# Reshaping a minibinder's interface with a Serratia N-acetyltransferase

The starting design is a 68-residue minibinder that rests two helices against a Serratia N-acetyltransferase.

Target sequence: MAVSIEETAVTDTGFAALVTALDDYQQPLYPAASCYSVSVEEMTSSETCAFVAKSAGDYAGCGCLYISEGKIAEIKRMYVDPRFRGQGIAYRLIEVIEQKAQSLGYGELYLETGVNQPEAISLYRKTGYRQTTRFGNYPPDPLSIYMMKRLKGQA

Starting binder: MTLAEQEKILVEEMESLYAEMNYVTSLKGKLDPDVYTASRARIRKMQYATQDRLMKVKMAIYREAQAQ

Modelled complex:
């Protein structure tokens, strides 16, 4: 059974369920004041491209390309259901999000993650992301790690 | 009210919402499933709204410090 990656609406119920699971996963990792999640309302009102990974009809993972007011392209809402980990799903989601960013004319793709998520940091490093300075509207926070990848020229 | 006072109030609100979420979550299996789901959704919506306000206040504090 192959995993498929599909673009979906931010209001898709399977995507929403994965985002809820991500929120539940992240909440105990950081103080309440250091959470920088994007709401469904904000994703709906912005340039957001949501993606889901499906395996045999099951929702296995999600991620989105979020374009903030400053036209900064950012990966947000990355999550893979624990039942589906170890199958390269996060790598495939990152690849699709990068391709989407390139198709929209962005040469750089950013993300914010936290010091308490070493697996995410390792994943992004392995896919070519390197630590950078704070970007966009993120306030200073010592628990935040900012990463960026220069995308290849527009195809 | 100063930005520092606004930040303090919003941090306290976030902490209260986290405590409320933890409490409701501890009642899984004890509440009607629809009540459980709706309660968590309401708290999560409030968390997002308060988080957004706190981010804006924190950024305003940073920008004010940079202008000095």
């Amino acid at each position: 059974m192959a995993v498929s990656i599909e673009e979906t609406a931010v209001t898709d119920t399977g995507f929403a369920a994965l985002v809820t699971a991500l929120d539940d996963y992240q909440q105990p990792l950081y103080p309440a004041a250091s959470c920088y999640s994007v709401s469904v309302e904000e994703m709906t009102s912005s340039e957001t491209c949501a993606f889901v990974a499906k395996s045999a009809g099951d929702y296995a993972g999600c991620g989105c390309l979020y374009i903030s007011e400053g036209k900064i392209a950012e990966i947000k809402r990355m999550y893979v259901d624990p039942r589906f980990r170890g199958q390269g799903i996060a790598y495939r989601l990152i690849e699709v999000i990068e391709q989407k960013a390139q198709s929209l004319g962005y040469g750089e793709l950013y993300l914010e993650t936290g010091v308490n998520q070493p697996e995410a940091i390792s994943l992004y490093r392995k896919t070519g992301y390197r630590q950078t300075t704070r970007f966009g509207n993120y306030p200073p926070d010592p628990l935040s790690i900012y990463m960026m990848k220069r995308l290849k020229g527009q195809a | 009210m100063t930005l520092a006072e606004q930040e303090k109030i919003l941090v306290e609100e976030m902490e209260s919402l986290y405590a409320e979420m933890n409490y409701v979550t501890s009642l899984k299996g004890k509440l009607d499933p629809d009540v459980y789901t709706a309660s968590r959704a309401r708290i999560r919506k409030m968390q997002y709204a308060t988080q957004d306000r706190l981010m804006k206040v924190k950024m305003a504090i940073y920008r004010e410090a940079q202008a000095q």

Binder helix 1 lies beside target Q27, A32 and A33. Helix 2 runs from the target's acidic D23 and D24, along its C35–S39 loop, to its R134–P140 loop. All structures and binding outcomes here are computed predictions, not measurements.

Each round modifies the template, meaning the best design so far. Residues belong to the binder unless labelled as the target's.

## 1. Y18N+Q47R+Q51M+D52E

Y18 rests on target Q27 and A32, Q47 grazes target Q27, Q51 hydrogen-bonds to the target's S37 backbone, and D52 sits near the like-charged target E42. This variant is predicted to bind far worse. It has no reliable placement, possibly because both Y18's ring and Q51's amide are gone.

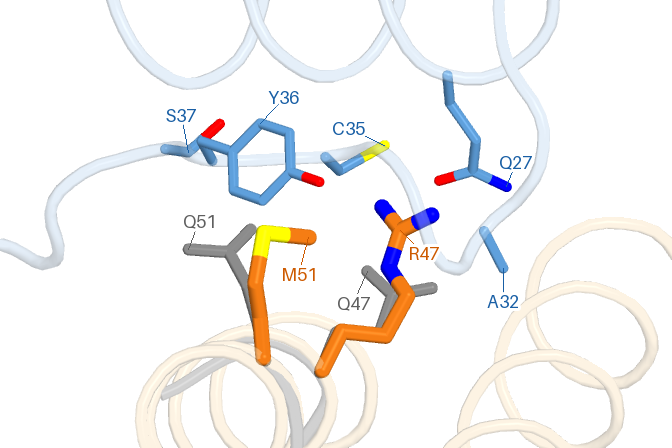
Q51M and Q47R overlaid on the template's pose near target Q27, C35, Y36 and S37, with old side chains gray, new ones orange and target residues blue. These views use one predicted model apiece and draw its polar contacts as dashes; a bond that most other predictions lack is treated as absent in the text.

## 2. Y18A+D52E+M55K+Y62E

Besides Y18 and D52, this changes M55, which touches target Y36, and Y62, which leans on target R134 and P140. Predicted affinity goes down, and the pose is uncertain. Removing two aromatic rings may cost too much packing.

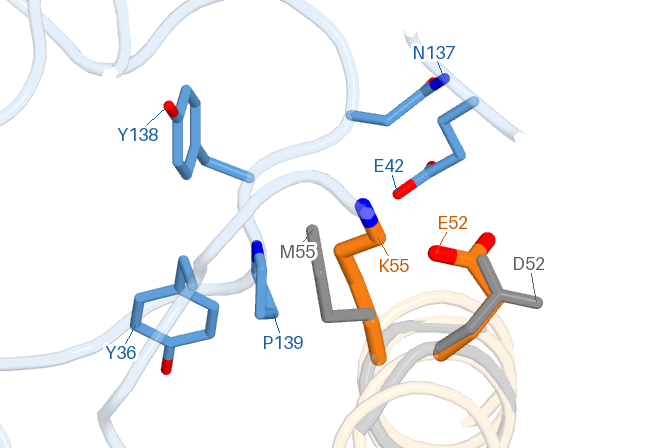
M55K and D52E beside target Y36, E42 and N137–P139.

## 3. Y48T+R63M

Y48 hydrogen-bonds to target D23 and lies against target S37 and S39, while R63 bonds to target N137. Introducing this pair is expected to lower binding sharply. No clear pose emerges, perhaps because threonine cannot span the target's helix and loop as tyrosine does.

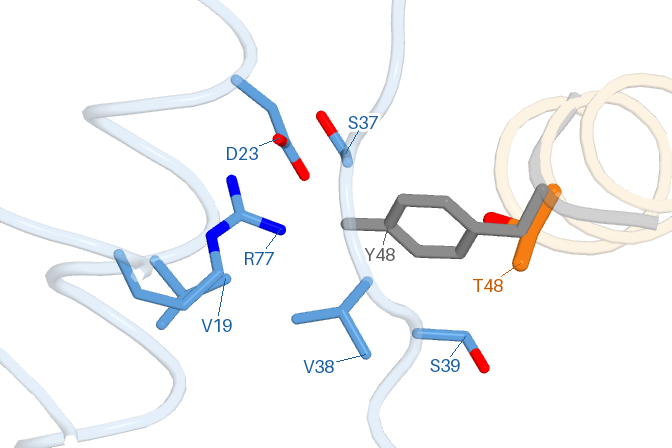
Y48T overlaid on the template's pose near target D23, S37–S39 and R77.

## 4. M21Y+L54W

M21 brushes target Q27, and L54 sits against target A33. The model says these changes weaken the interface. The larger rings may not fit, though without a trustworthy pose that is a guess.

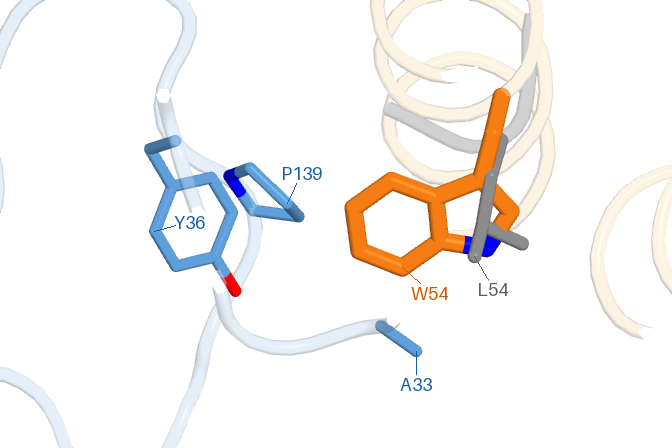
L54W with target A33, Y36 and P139.

## 5. Y18Q+L54K

Y18 covers target Q27 and A32, and L54 covers the neighbouring target A33. The computed effect is strongly unfavorable for binding. The binder finds no convincing position, plausibly because polar side chains are poor partners for alanine methyl groups.

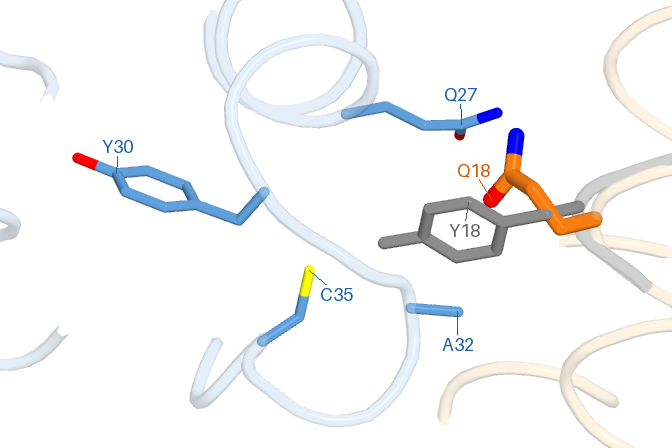
Y18Q overlaid on the template's pose near target Q27, Y30, A32 and C35.

## 6. Y48I+Q51Y

Y48 and Q51 both hold the target's C35–S39 loop. The variant is predicted to bind much more weakly, with no dependable pose. Isoleucine cannot supply Y48's hydrogen bond, and a ring at 51 may crowd the loop.

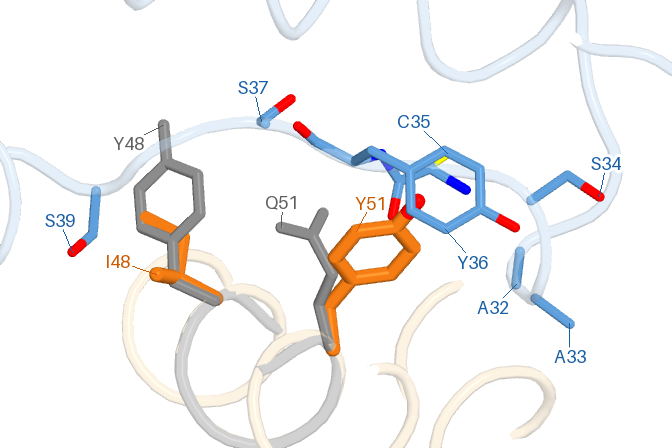
Q51Y and Y48I overlaid on the template's pose along target A32–S37 and S39.

## 7. R40Y+Q47M+K58R+M59I

R40 forms a salt bridge with target D24, and Q47 skims target Q27. K58 hydrogen-bonds to target A33 and Y36 and, like M59, touches target P139. Predicted affinity drops steeply. With the pose unresolved, no contact identifies the cause.

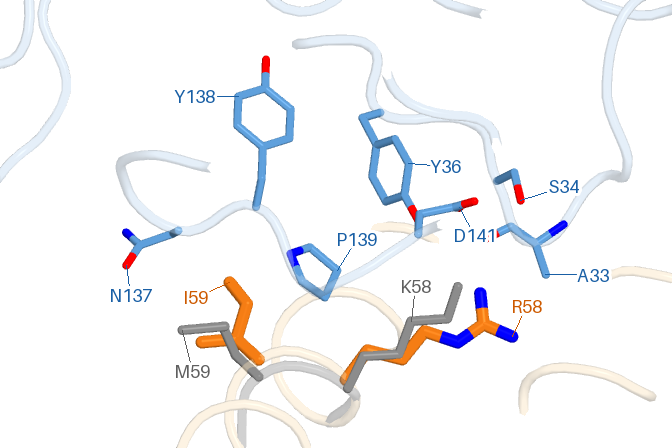
K58R and M59I overlaid on the template's pose near target A33, Y36 and P139.

## 8. T25N+Y48N

T25 has no lasting target contact, whereas Y48 links target D23 to the nearby loop. Introducing these changes is expected to lower binding greatly. The pose is unreliable, but losing Y48 is the likelier cause, given its place in the interface.

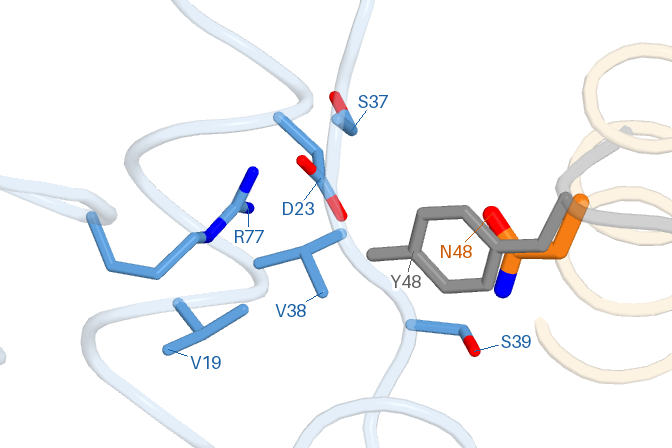
Y48N among target D23, S37–S39 and R77.

## 9. R40Y+M55R

R40 pairs with target D24, and M55 rests on target Y36. The model says this combination strengthens the interface, and it replaces the starting design as the template.

Y40 lies against target T20 and D24, exchanging the salt bridge for a hydrogen bond. R55 reaches the target's N137 backbone with a hydrogen bond and touches target P139. Elsewhere, M21 settles onto target Q27, Y48 shifts its packing from target D23 to V38, and Q51 loses some loop packing. The new bonds at separate sites probably outweigh the losses, though neither change is tested alone.

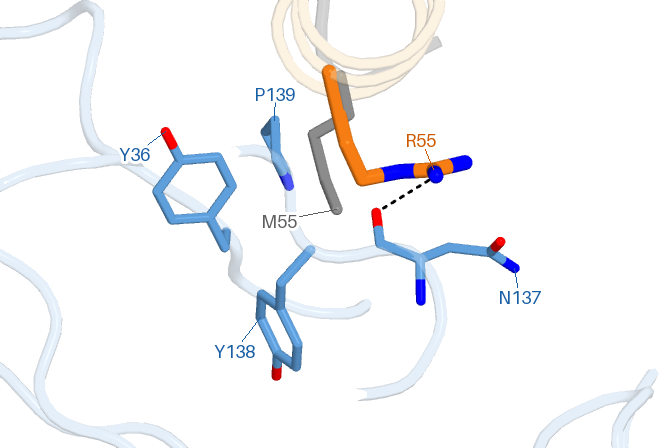
M55R beside target Y36 and N137–P139.

## 10. M21K+Q47M

M21 now rests on target Q27, which Q47 only grazes. The predicted effect is unfavorable for binding. K21 gains a salt bridge to target D24 and a hydrogen bond to target Q27, but M47 makes no stable contact, and V11, Y40 and R44 each lose a packing contact. Although R44 picks up target T20, the new polar contacts apparently do not repay the disturbance.

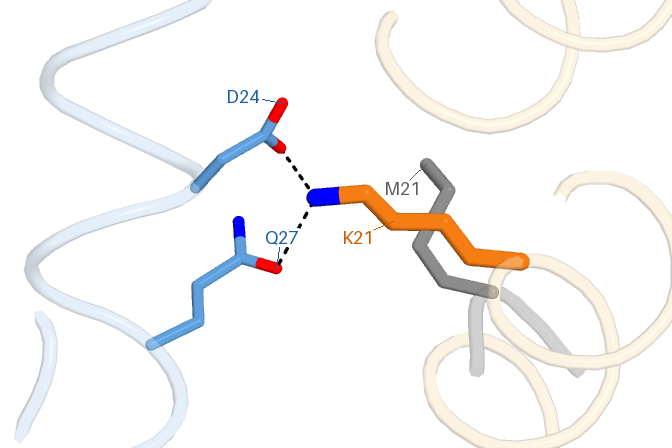
M21K with target D24 and Q27.

## 11. M14A+Y18H

M14 and Y18 both touch target A32, and Y18 also covers target Q27. This variant is predicted to bind better and becomes the template.

Both smaller residues keep those contacts, and H18 adds hydrogen bonds to the backbone and side chain of target Q27. A compact ring that both packs and hydrogen-bonds could explain why histidine fares differently from asparagine, alanine and glutamine, although A14 may contribute. Q51 meanwhile loses its bond to target S37.

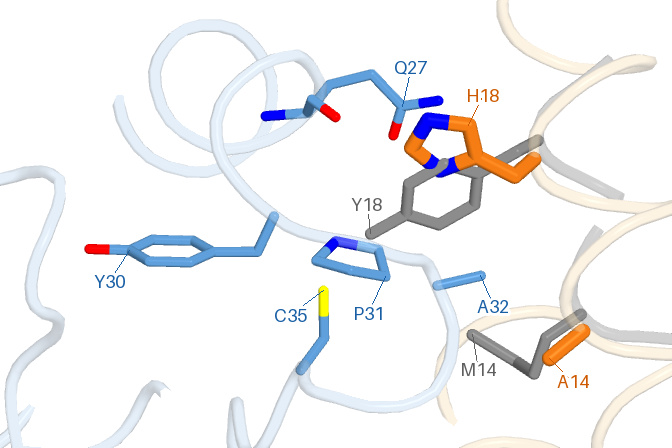
Y18H and M14A near target Q27, Y30, P31 and A32.

## 12. R44N+R55N

R44 forms salt bridges with target D23 and D24 and bonds to target Q27, while R55 bonds to the target's N137 backbone. Computed affinity falls sharply. N44 scarcely reaches target D23, and N55 keeps its packing but loses the hydrogen bond. Q47 and M59 lose contacts too. Asparagine seems too short, and it offers the acidic patch no charge.

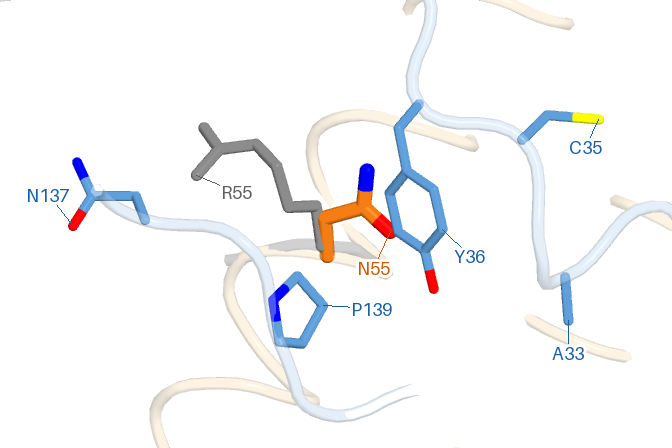
R55N beside target Y36, N137 and P139.

## 13. E12R+N22D+T37L+R42I

N22 hydrogen-bonds to target Q27, and the other three have no persistent target contact. Introducing this set is expected to raise binding, so it becomes the template. D22 keeps the bond, while R12, L37 and I42 stay out of the interface. The contacts do not explain the gain.

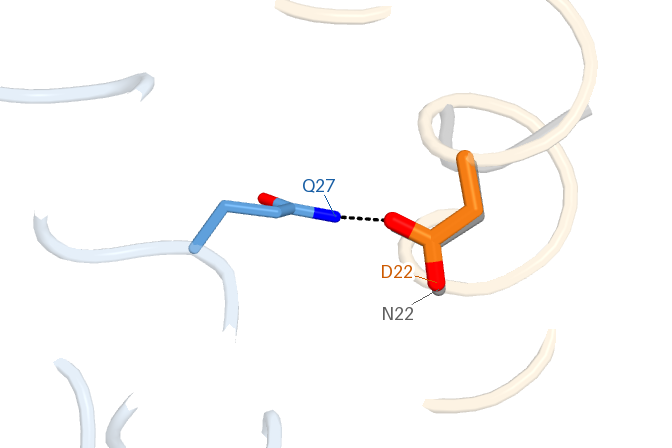
N22D next to target Q27.

## 14. D22S+Y40F+Y48H+L54F

D22 hydrogen-bonds to target Q27, Y40 to target D24, and Y48 to target D23 and R77, while L54 touches target A33. The model says these changes severely weaken the interface. No reliable pose remains, and the loss of both tyrosine hydroxyls is one plausible reason.

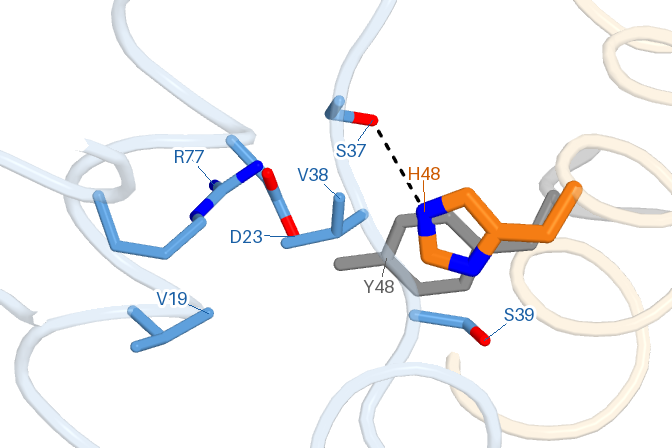
Y48H among target D23, S37–S39 and R77.

## 15. M21Q+R55L

M21 lies against target Q27. R55 lies across target Y36 and P139 and bonds to the target's N137 backbone. The predicted effect is very unfavorable for binding. Both replacements keep the packing, but leucine cannot make that hydrogen bond. This suggests that arginine's polar tip matters, though Q21 may share the blame.

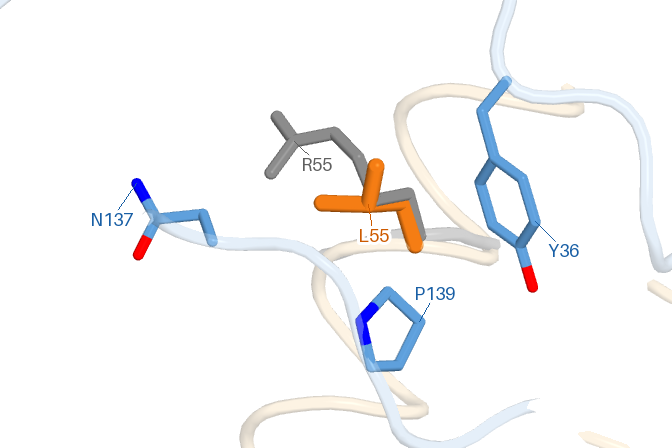
R55L with target Y36, N137 and P139.

## 16. M21R+Y48T

M21 touches target Q27, and Y48 connects target D23 and R77 with the target's S37–S39 stretch. The variant is predicted to bind far worse. T48 reaches only target S39. R21 forms a salt bridge with target D24 and bonds to target Q27, but R44 loses those same interactions, so the arginines appear to compete.

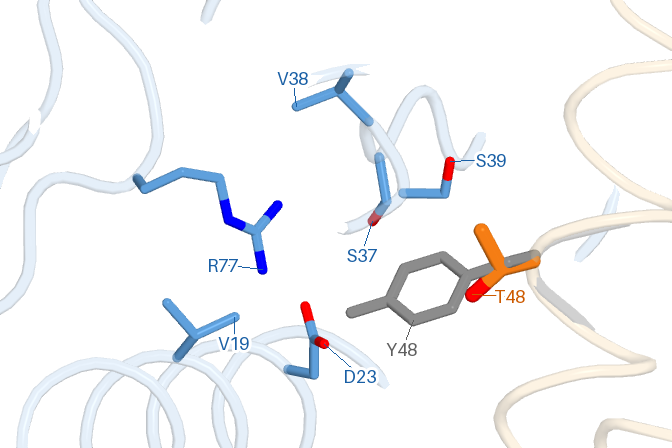
Y48T near target D23, S37–S39 and R77.

## What this target wants from a binder

The best design is the template from round 13, predicted to bind far better than the start. It carries E12R+M14A+Y18H+N22D+T37L+R40Y+R42I+M55R.

Final binder: MTLAEQEKILVREAESLHAEMDYVTSLKGKLDPDVYLASYAIIRKMQYATQDRLRKVKMAIYREAQAQ

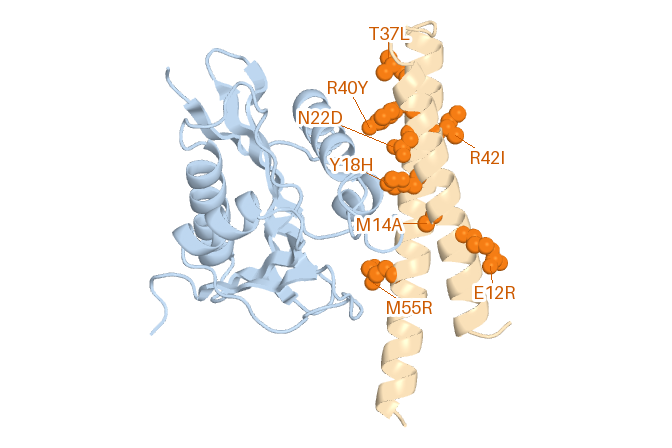
The final complex, with the target pale blue, the binder pale orange and side chains that differ from the start as orange spheres.

The predictions favor side chains that both pack and hydrogen-bond, though every preference is inferred from combined changes. At the target's acidic helix, they favor tyrosine at 40, arginine at 44 and especially tyrosine at 48, where every replacement accompanies a large predicted loss. Around target Y36 and R134–P140, they favor arginine at 55 reaching the backbone, supported by the retained K58, M59, Y62 and R63.

Around target Q27, the preferred set is histidine at 18, methionine at 21 and a hydrogen-bond partner at 22. Target A32 and A33 suit the modest nonpolar side chains of V11, A14 and L54.

The predictions argue against shortening 44, 48 or 55, putting a ring or a charge at 54, and swapping Q51 for something more hydrophobic. They also discourage a positive residue at 21, where a new salt bridge comes with lost contacts nearby.